# Mutational analysis of a minibinder against a bacterial arsenate reductase family protein

The target is an arsenate reductase family protein from bacteria.

Target sequence: MKLKMYGYPKCSTCRNALKWLQSKGHEVTTVNVFEEPPSEEELTDLLSKSGLELKKFFNTSGEVYKEMNLKDKLGQMSVEEQIRLLASNGRLIKRPVVTDGSRVTVGFKEELYKQVWE

Starting binder sequence: SQQQEQESRAQLRLIRQFITLLKIMIRRQGSVEYIEQAIRNTELFLRIGERITVPEHRAEYERLRDEFLRVKRRAERLVRRLRRQQQ

All structures and outcomes are computed rather than measured, so each statement about binding is a prediction from a modeled interface.

## 1. N41→L

In the starting binder, N41 on helix 2 hydrogen-bonds to the backbone and side chain of target S48. The leucine candidate scores far below the start, which remains the current lead. The model cannot place it reliably. Leucine's side chain forms no hydrogen bonds, so the likely cost is the lost pairing with S48.

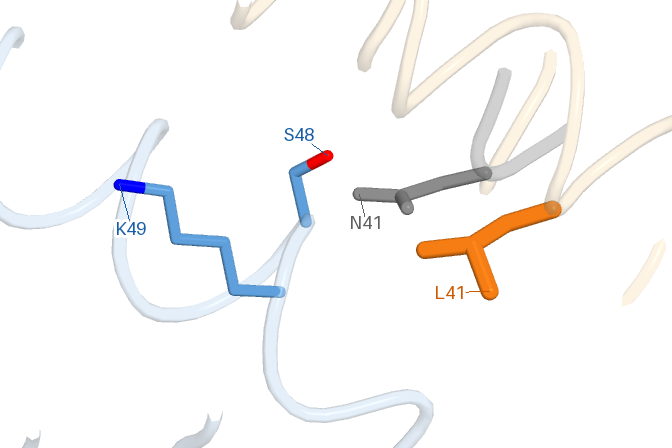
Binder N41→L beside target S48 and K49, with the old side chain gray, the new one orange and target residues blue. Here and below, any dashes link polar atoms that lie close in one sampled model; the text follows the consensus of the predictions, so the two can differ.

## 2. F45→N

Binder F45, also on helix 2, rests against G51 in a target loop. Asparagine here is predicted to bind more weakly than the current lead, and no dependable complex emerges. Glycine leaves its backbone exposed, and a flat ring probably covers that surface better than a small amide.

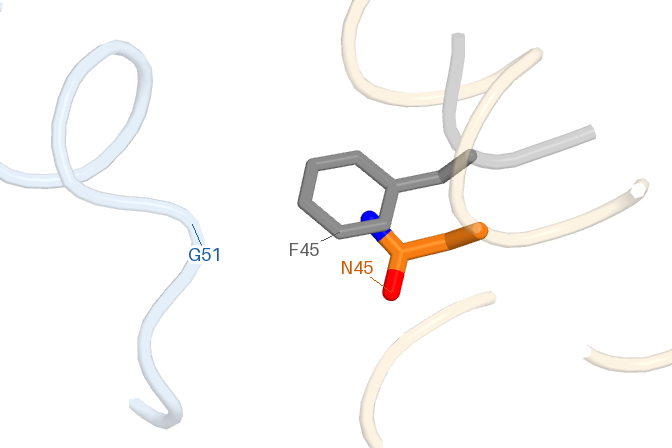
Binder F45→N beside target G51.

## 3. R13→N + I24→H

On binder helix 1, R13 forms a salt bridge with target E53, and I24 lies against target E80. Together the mutations are expected to hurt greatly. The binding mode becomes uncertain. Loss of the charge pair, a poor fit for histidine, or both could be responsible.

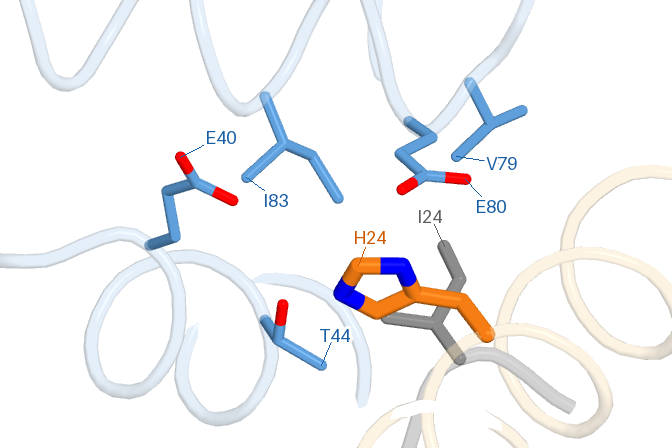
Binder I24→H among target E40, T44, V79, E80 and I83.

## 4. Q37→S

Q37 on binder helix 2 leans against target K49. With serine, the candidate scores far above the current lead and replaces it. S37 only grazes target D45 and K49, while the backbone of binder S31 gains a hydrogen bond to target E41. A shorter side chain may let the neighboring binder loop settle onto the target.

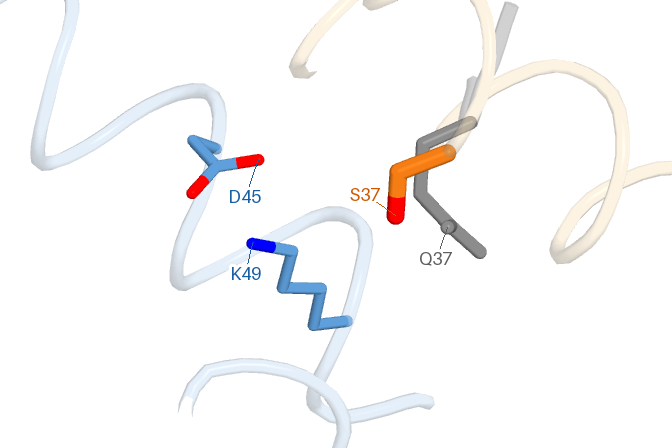
Binder Q37→S near target D45 and K49.

## 5. G30→S

G30, in the loop between binder helices 1 and 2, makes only glancing contact with target E41. The serine candidate is predicted to bind more tightly and becomes the current lead. S30 now sits against E41, suggesting that a small side chain supplies contact that glycine cannot.

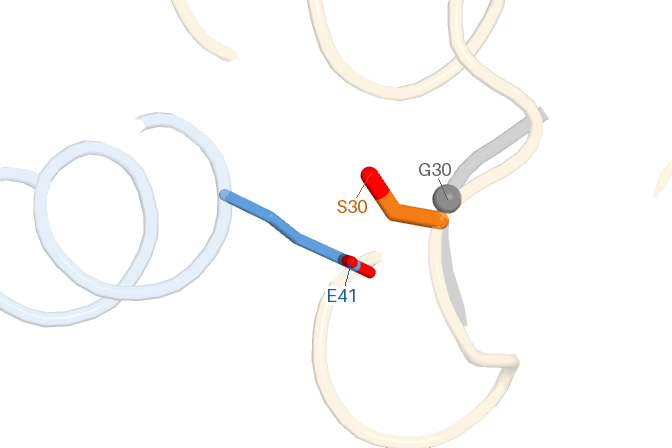
Binder G30→S beside target E41.

## 6. S30→T

Threonine adds a methyl group to binder S30, the loop residue touching target E41. This candidate scores about level with the current lead, and serine stays. T30 keeps the contact, while binder Q17 stops packing against target L54. The extra methyl appears to offer no net benefit.

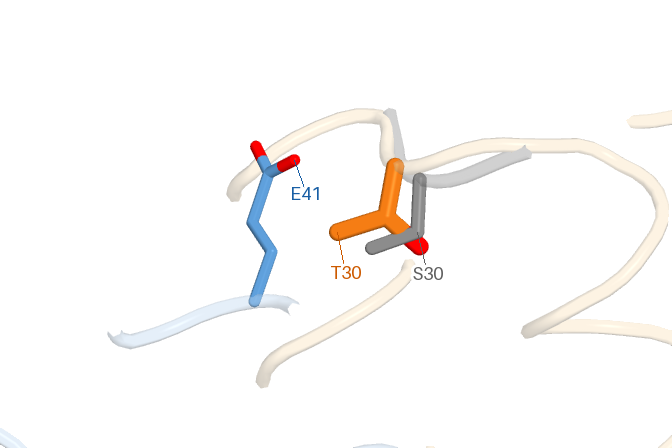
Binder S30→T beside target E41.

## 7. F18→N + R28→K

On binder helix 1, F18 covers target S48 and G51, while R28 forms salt bridges with target E40 and E80 near the like-charged target R84. By the model, the double mutant is more likely to bind, and it becomes the current lead.

N18 hydrogen-bonds to the backbone and side chain of S48, and K28 keeps arginine's salt bridges and its proximity to R84. Binder L14 and N41 gain packing against target G51 and S48, respectively, while binder Q17 loses its packing against target L54. The new hydrogen bonds are a plausible cause of the gain, but neither mutation is tested alone.

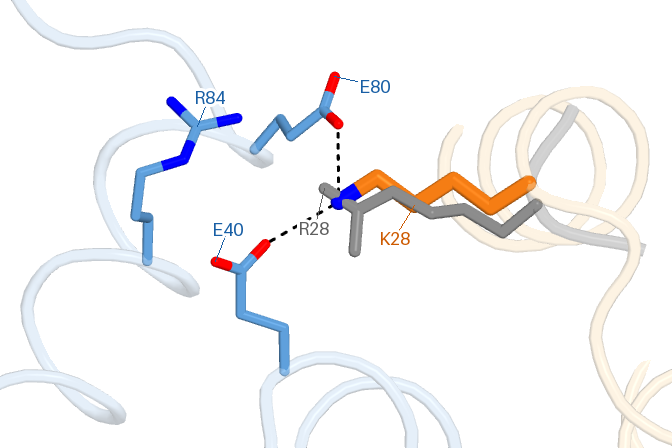
Binder R28→K near target E40, E80 and R84.

## 8. S30→N

Binder S30, which rests on target E41, becomes asparagine. Predicted binding is essentially unchanged, and the mutation is not kept. N30 touches the same glutamate, so the site appears to accept several compact polar residues.

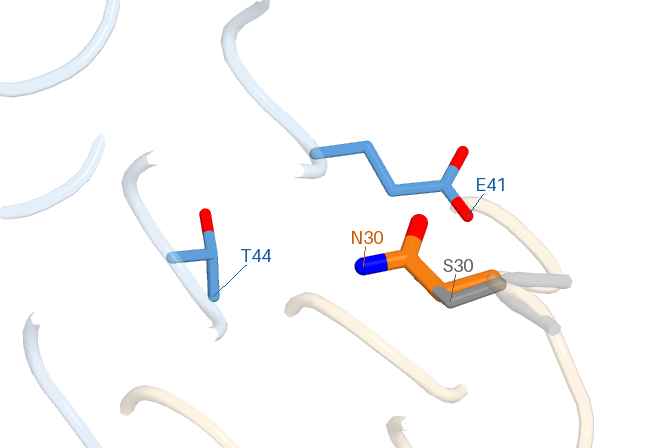
Binder S30→N near target E41 and T44.

## 9. T20→I + I24→E

T20 and I24 on binder helix 1 contact target V79 and E80, respectively. The pair scores far below the current lead and yields no trustworthy pose. Glutamate at position 24 would plausibly be repelled by E80, although the bulkier residue at position 20 may also contribute.

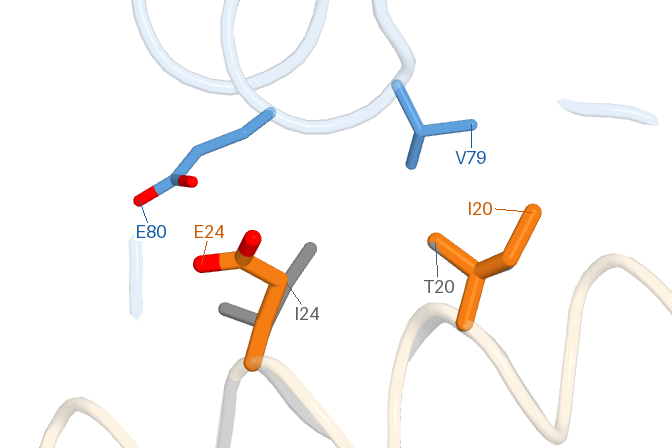
Binder T20→I + I24→E, laid onto the earlier design's pose, near target V79 and E80.

## 10. Q17→G

Q17 on binder helix 1 touches target L47 and E53 and hydrogen-bonds to the backbone of target L52 and L54. Removing its side chain is expected to hurt severely. The model finds no reliable arrangement, probably because glycine gives up an anchor to the target backbone and may also destabilize the helix.

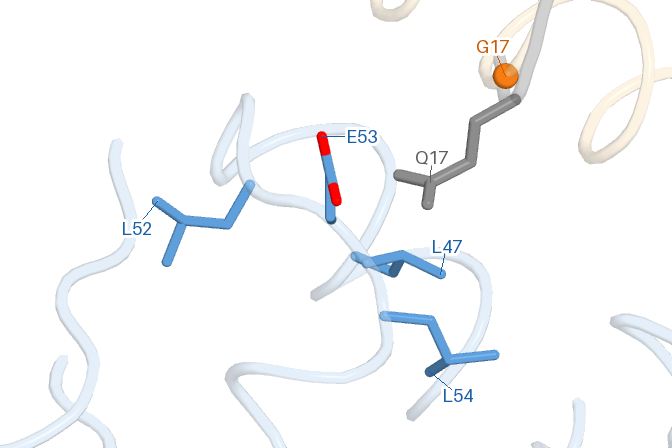
Binder Q17→G beside target L47, L52, E53 and L54.

## 11. S30→K

Lysine replaces binder S30 where the loop meets target E41. This candidate is predicted to bind more weakly than the current lead. K30 makes no consistent target contact, and the backbone hydrogen bond from binder S31 to E41 disappears. Despite its complementary charge, lysine may be too long and flexible for a site that accepts serine, threonine and asparagine.

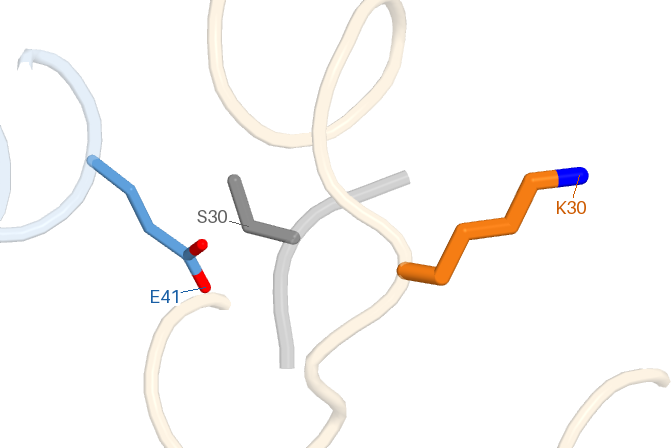
Binder S30→K near target E41.

## 12. Y34→H

Y34 on binder helix 2 lies across target E41 and D45. Histidine is expected neither to help nor to hurt, and tyrosine stays. H34 retains both contacts and adds a hydrogen bond to E41, which may do little more than replace a bond to water.

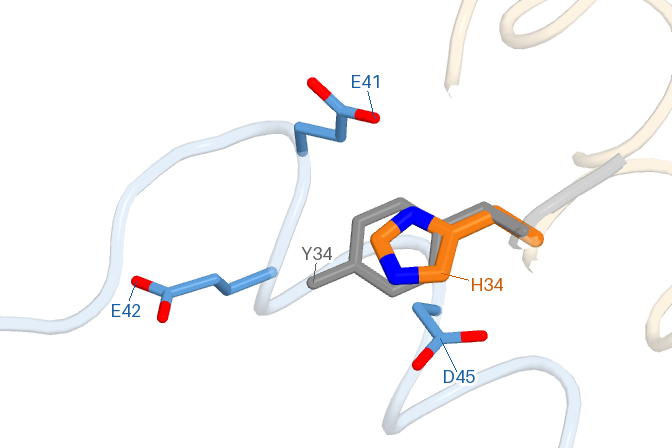
Binder Y34→H near target E41, E42 and D45.

## 13. L21→Q + M25→N

On binder helix 1, L21 nestles against target T44, L47 and S48, and M25 also touches T44. By the model, this candidate is far less likely to bind than the current lead. Its placement is unresolved. Two polar amides probably substitute poorly for nonpolar packing, though their separate effects are unknown.

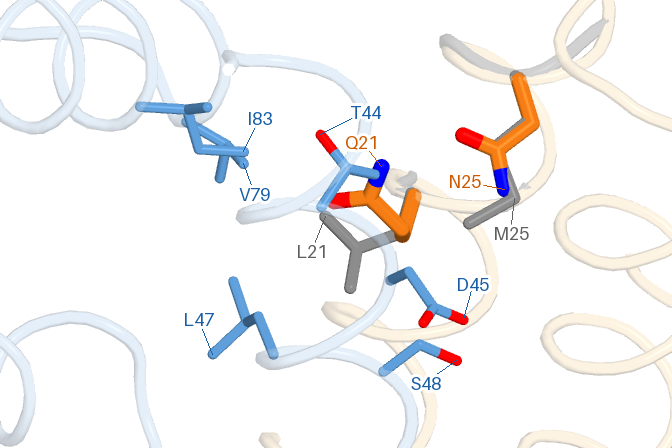
Binder L21→Q + M25→N, laid onto the earlier design's pose, with target T44, D45, L47, S48, V79 and I83.

## 14. Y34→M

Methionine replaces the ring of binder Y34, which contacts target E41 and D45. The candidate scores on a par with the current lead and is not adopted. M34 preserves both contacts, suggesting that aromaticity is unnecessary.

Elsewhere, binder E33 gains a salt bridge with target K49 but approaches the like-charged D45. Binder L14 loses contact with target L52 and E53, and binder N18 loses its bond to the side chain of target S48. These shifts may offset one another.

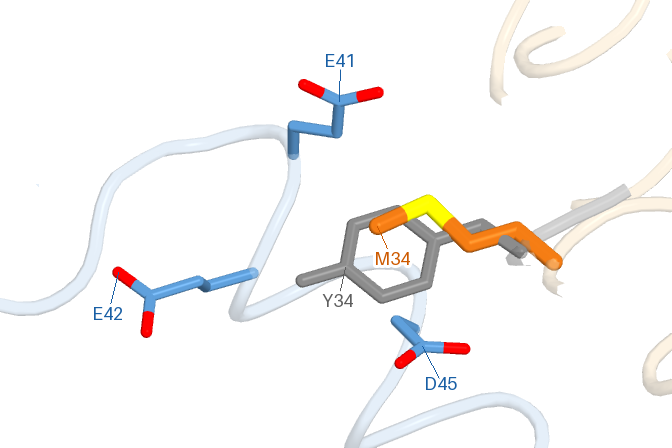
Binder Y34→M near target E41, E42 and D45.

## 15. L14→I

L14 on binder helix 1 lies along the target loop formed by G51, L52 and E53. Isoleucine leaves predicted binding about the same, so leucine is retained. I14 touches the same residues, although binder N18 loses its bond to the side chain of target S48. Similar size and nonpolar character probably explain the tolerance.

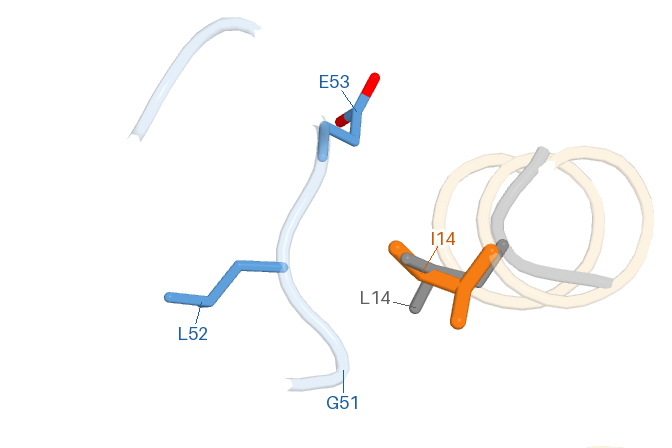
Binder L14→I beside target G51, L52 and E53.

## 16. L14→H

Binder L14, against target G51, L52 and E53, now becomes histidine. The result scores below the current lead. H14 trades that packing for a hydrogen bond to the G51 backbone, and binder Q17 loses contact with E53. The polar bond apparently does not compensate for the broader fit of leucine or isoleucine.

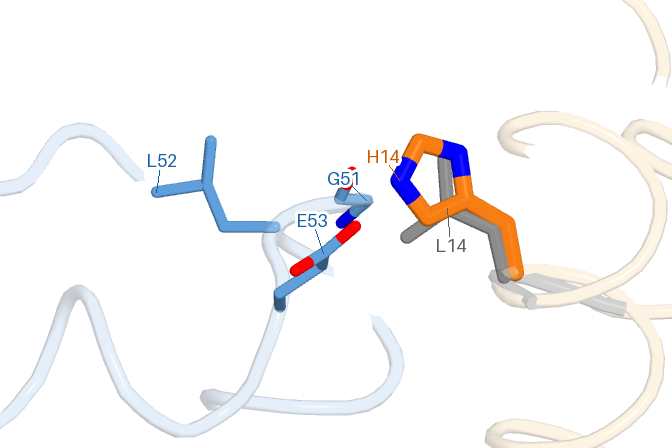
Binder L14→H beside target G51, L52 and E53.

## 17. L14→F + L21→M

Binder L14 meets the target loop from G51 to E53, and binder L21 meets target T44, L47 and S48. With both replaced, the candidate is predicted to bind far more weakly than the current lead. No reliable structure is available to show why. Both replacements are nonpolar, so shape probably matters at one or both sites.

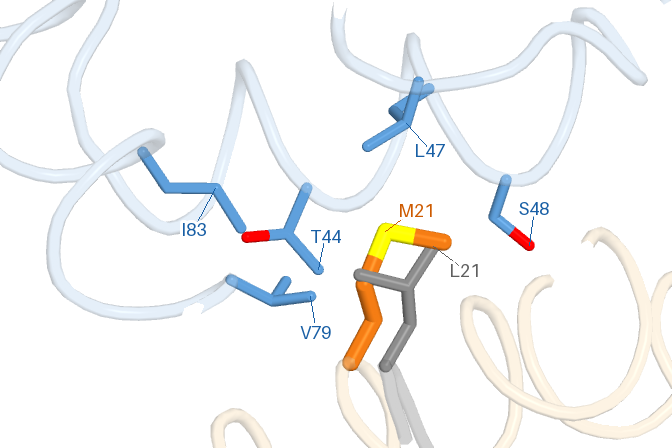
Binder L21→M among target T44, L47, S48, V79 and I83.

## 18. L14→I + Y34→M

This candidate alters binder L14, which touches target G51, L52 and E53, and binder Y34, which touches target E41 and D45. It scores much like the current lead and is not carried forward. Both new residues keep those contacts. However, binder N18 loses its bond to the side chain of target S48, and binder S30 and S31 lose their interactions with E41. The contacts do not explain why these losses are tolerated.

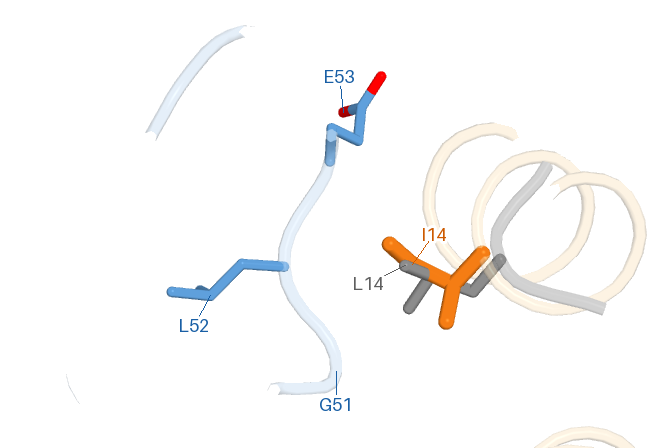
Binder L14→I next to target G51, L52 and E53.

## 19. R27→N

R27 on binder helix 1 forms a salt bridge with target E80. By the model, the asparagine candidate is about as likely to bind, and the current lead stands. N27 has no persistent target contact, binder M25 gains contact with target D45, and binder N18 loses its bond to the backbone of target S48. The bridge may be dispensable because binder K28 also pairs with E80.

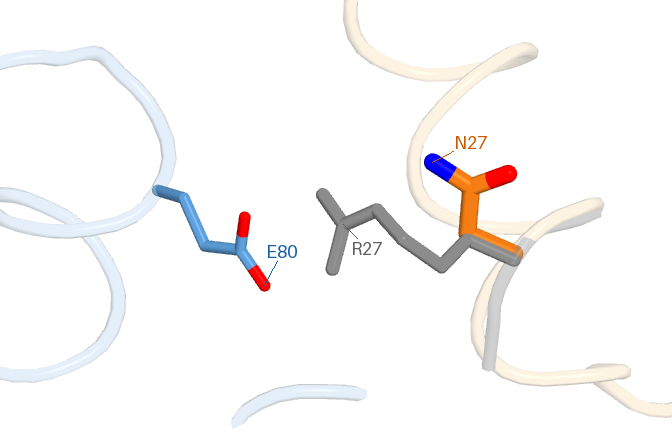
Binder R27→N near target E80.

## Overall result and design guidance

The best design is candidate 7, which carries F18→N + R28→K + G30→S + Q37→S. It scores far above the start, and its interface is modeled with confidence.

Final binder sequence: SQQQEQESRAQLRLIRQNITLLKIMIRKQSSVEYIESAIRNTELFLRIGERITVPEHRAEYERLRDEFLRVKRRAERLVRRLRRQQQ

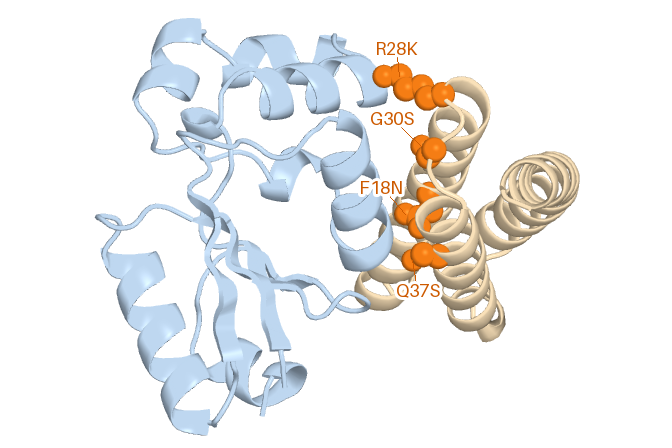
The final complex, with the target pale blue, the binder pale orange and side chains that differ from the start as orange spheres.

The predictions favor a binder with amides at Q17 and N41, bonding to the target backbone at L52 and L54 and to target S48, respectively. Around these, they favor leucine or isoleucine at binder position 14 and phenylalanine at 45 to cover the target's G51 loop. Nonpolar binder residues L21, I24 and M25 also appear worth keeping, as do T20, the S48 partner N18, and R13 and K28 opposite target glutamates, though this evidence comes only from paired mutations.

Near target E41 and D45, the predictions favor serine at binder position 37 and a compact polar residue at 30. Binder position 34 accepts tyrosine, histidine or methionine, and position 27 need not be charged. The model disfavors removing the amides at 17 or 41, placing histidine at 14, lysine at 30 or asparagine at 45, and, less certainly, putting polar or acidic residues in the nonpolar face of helix 1.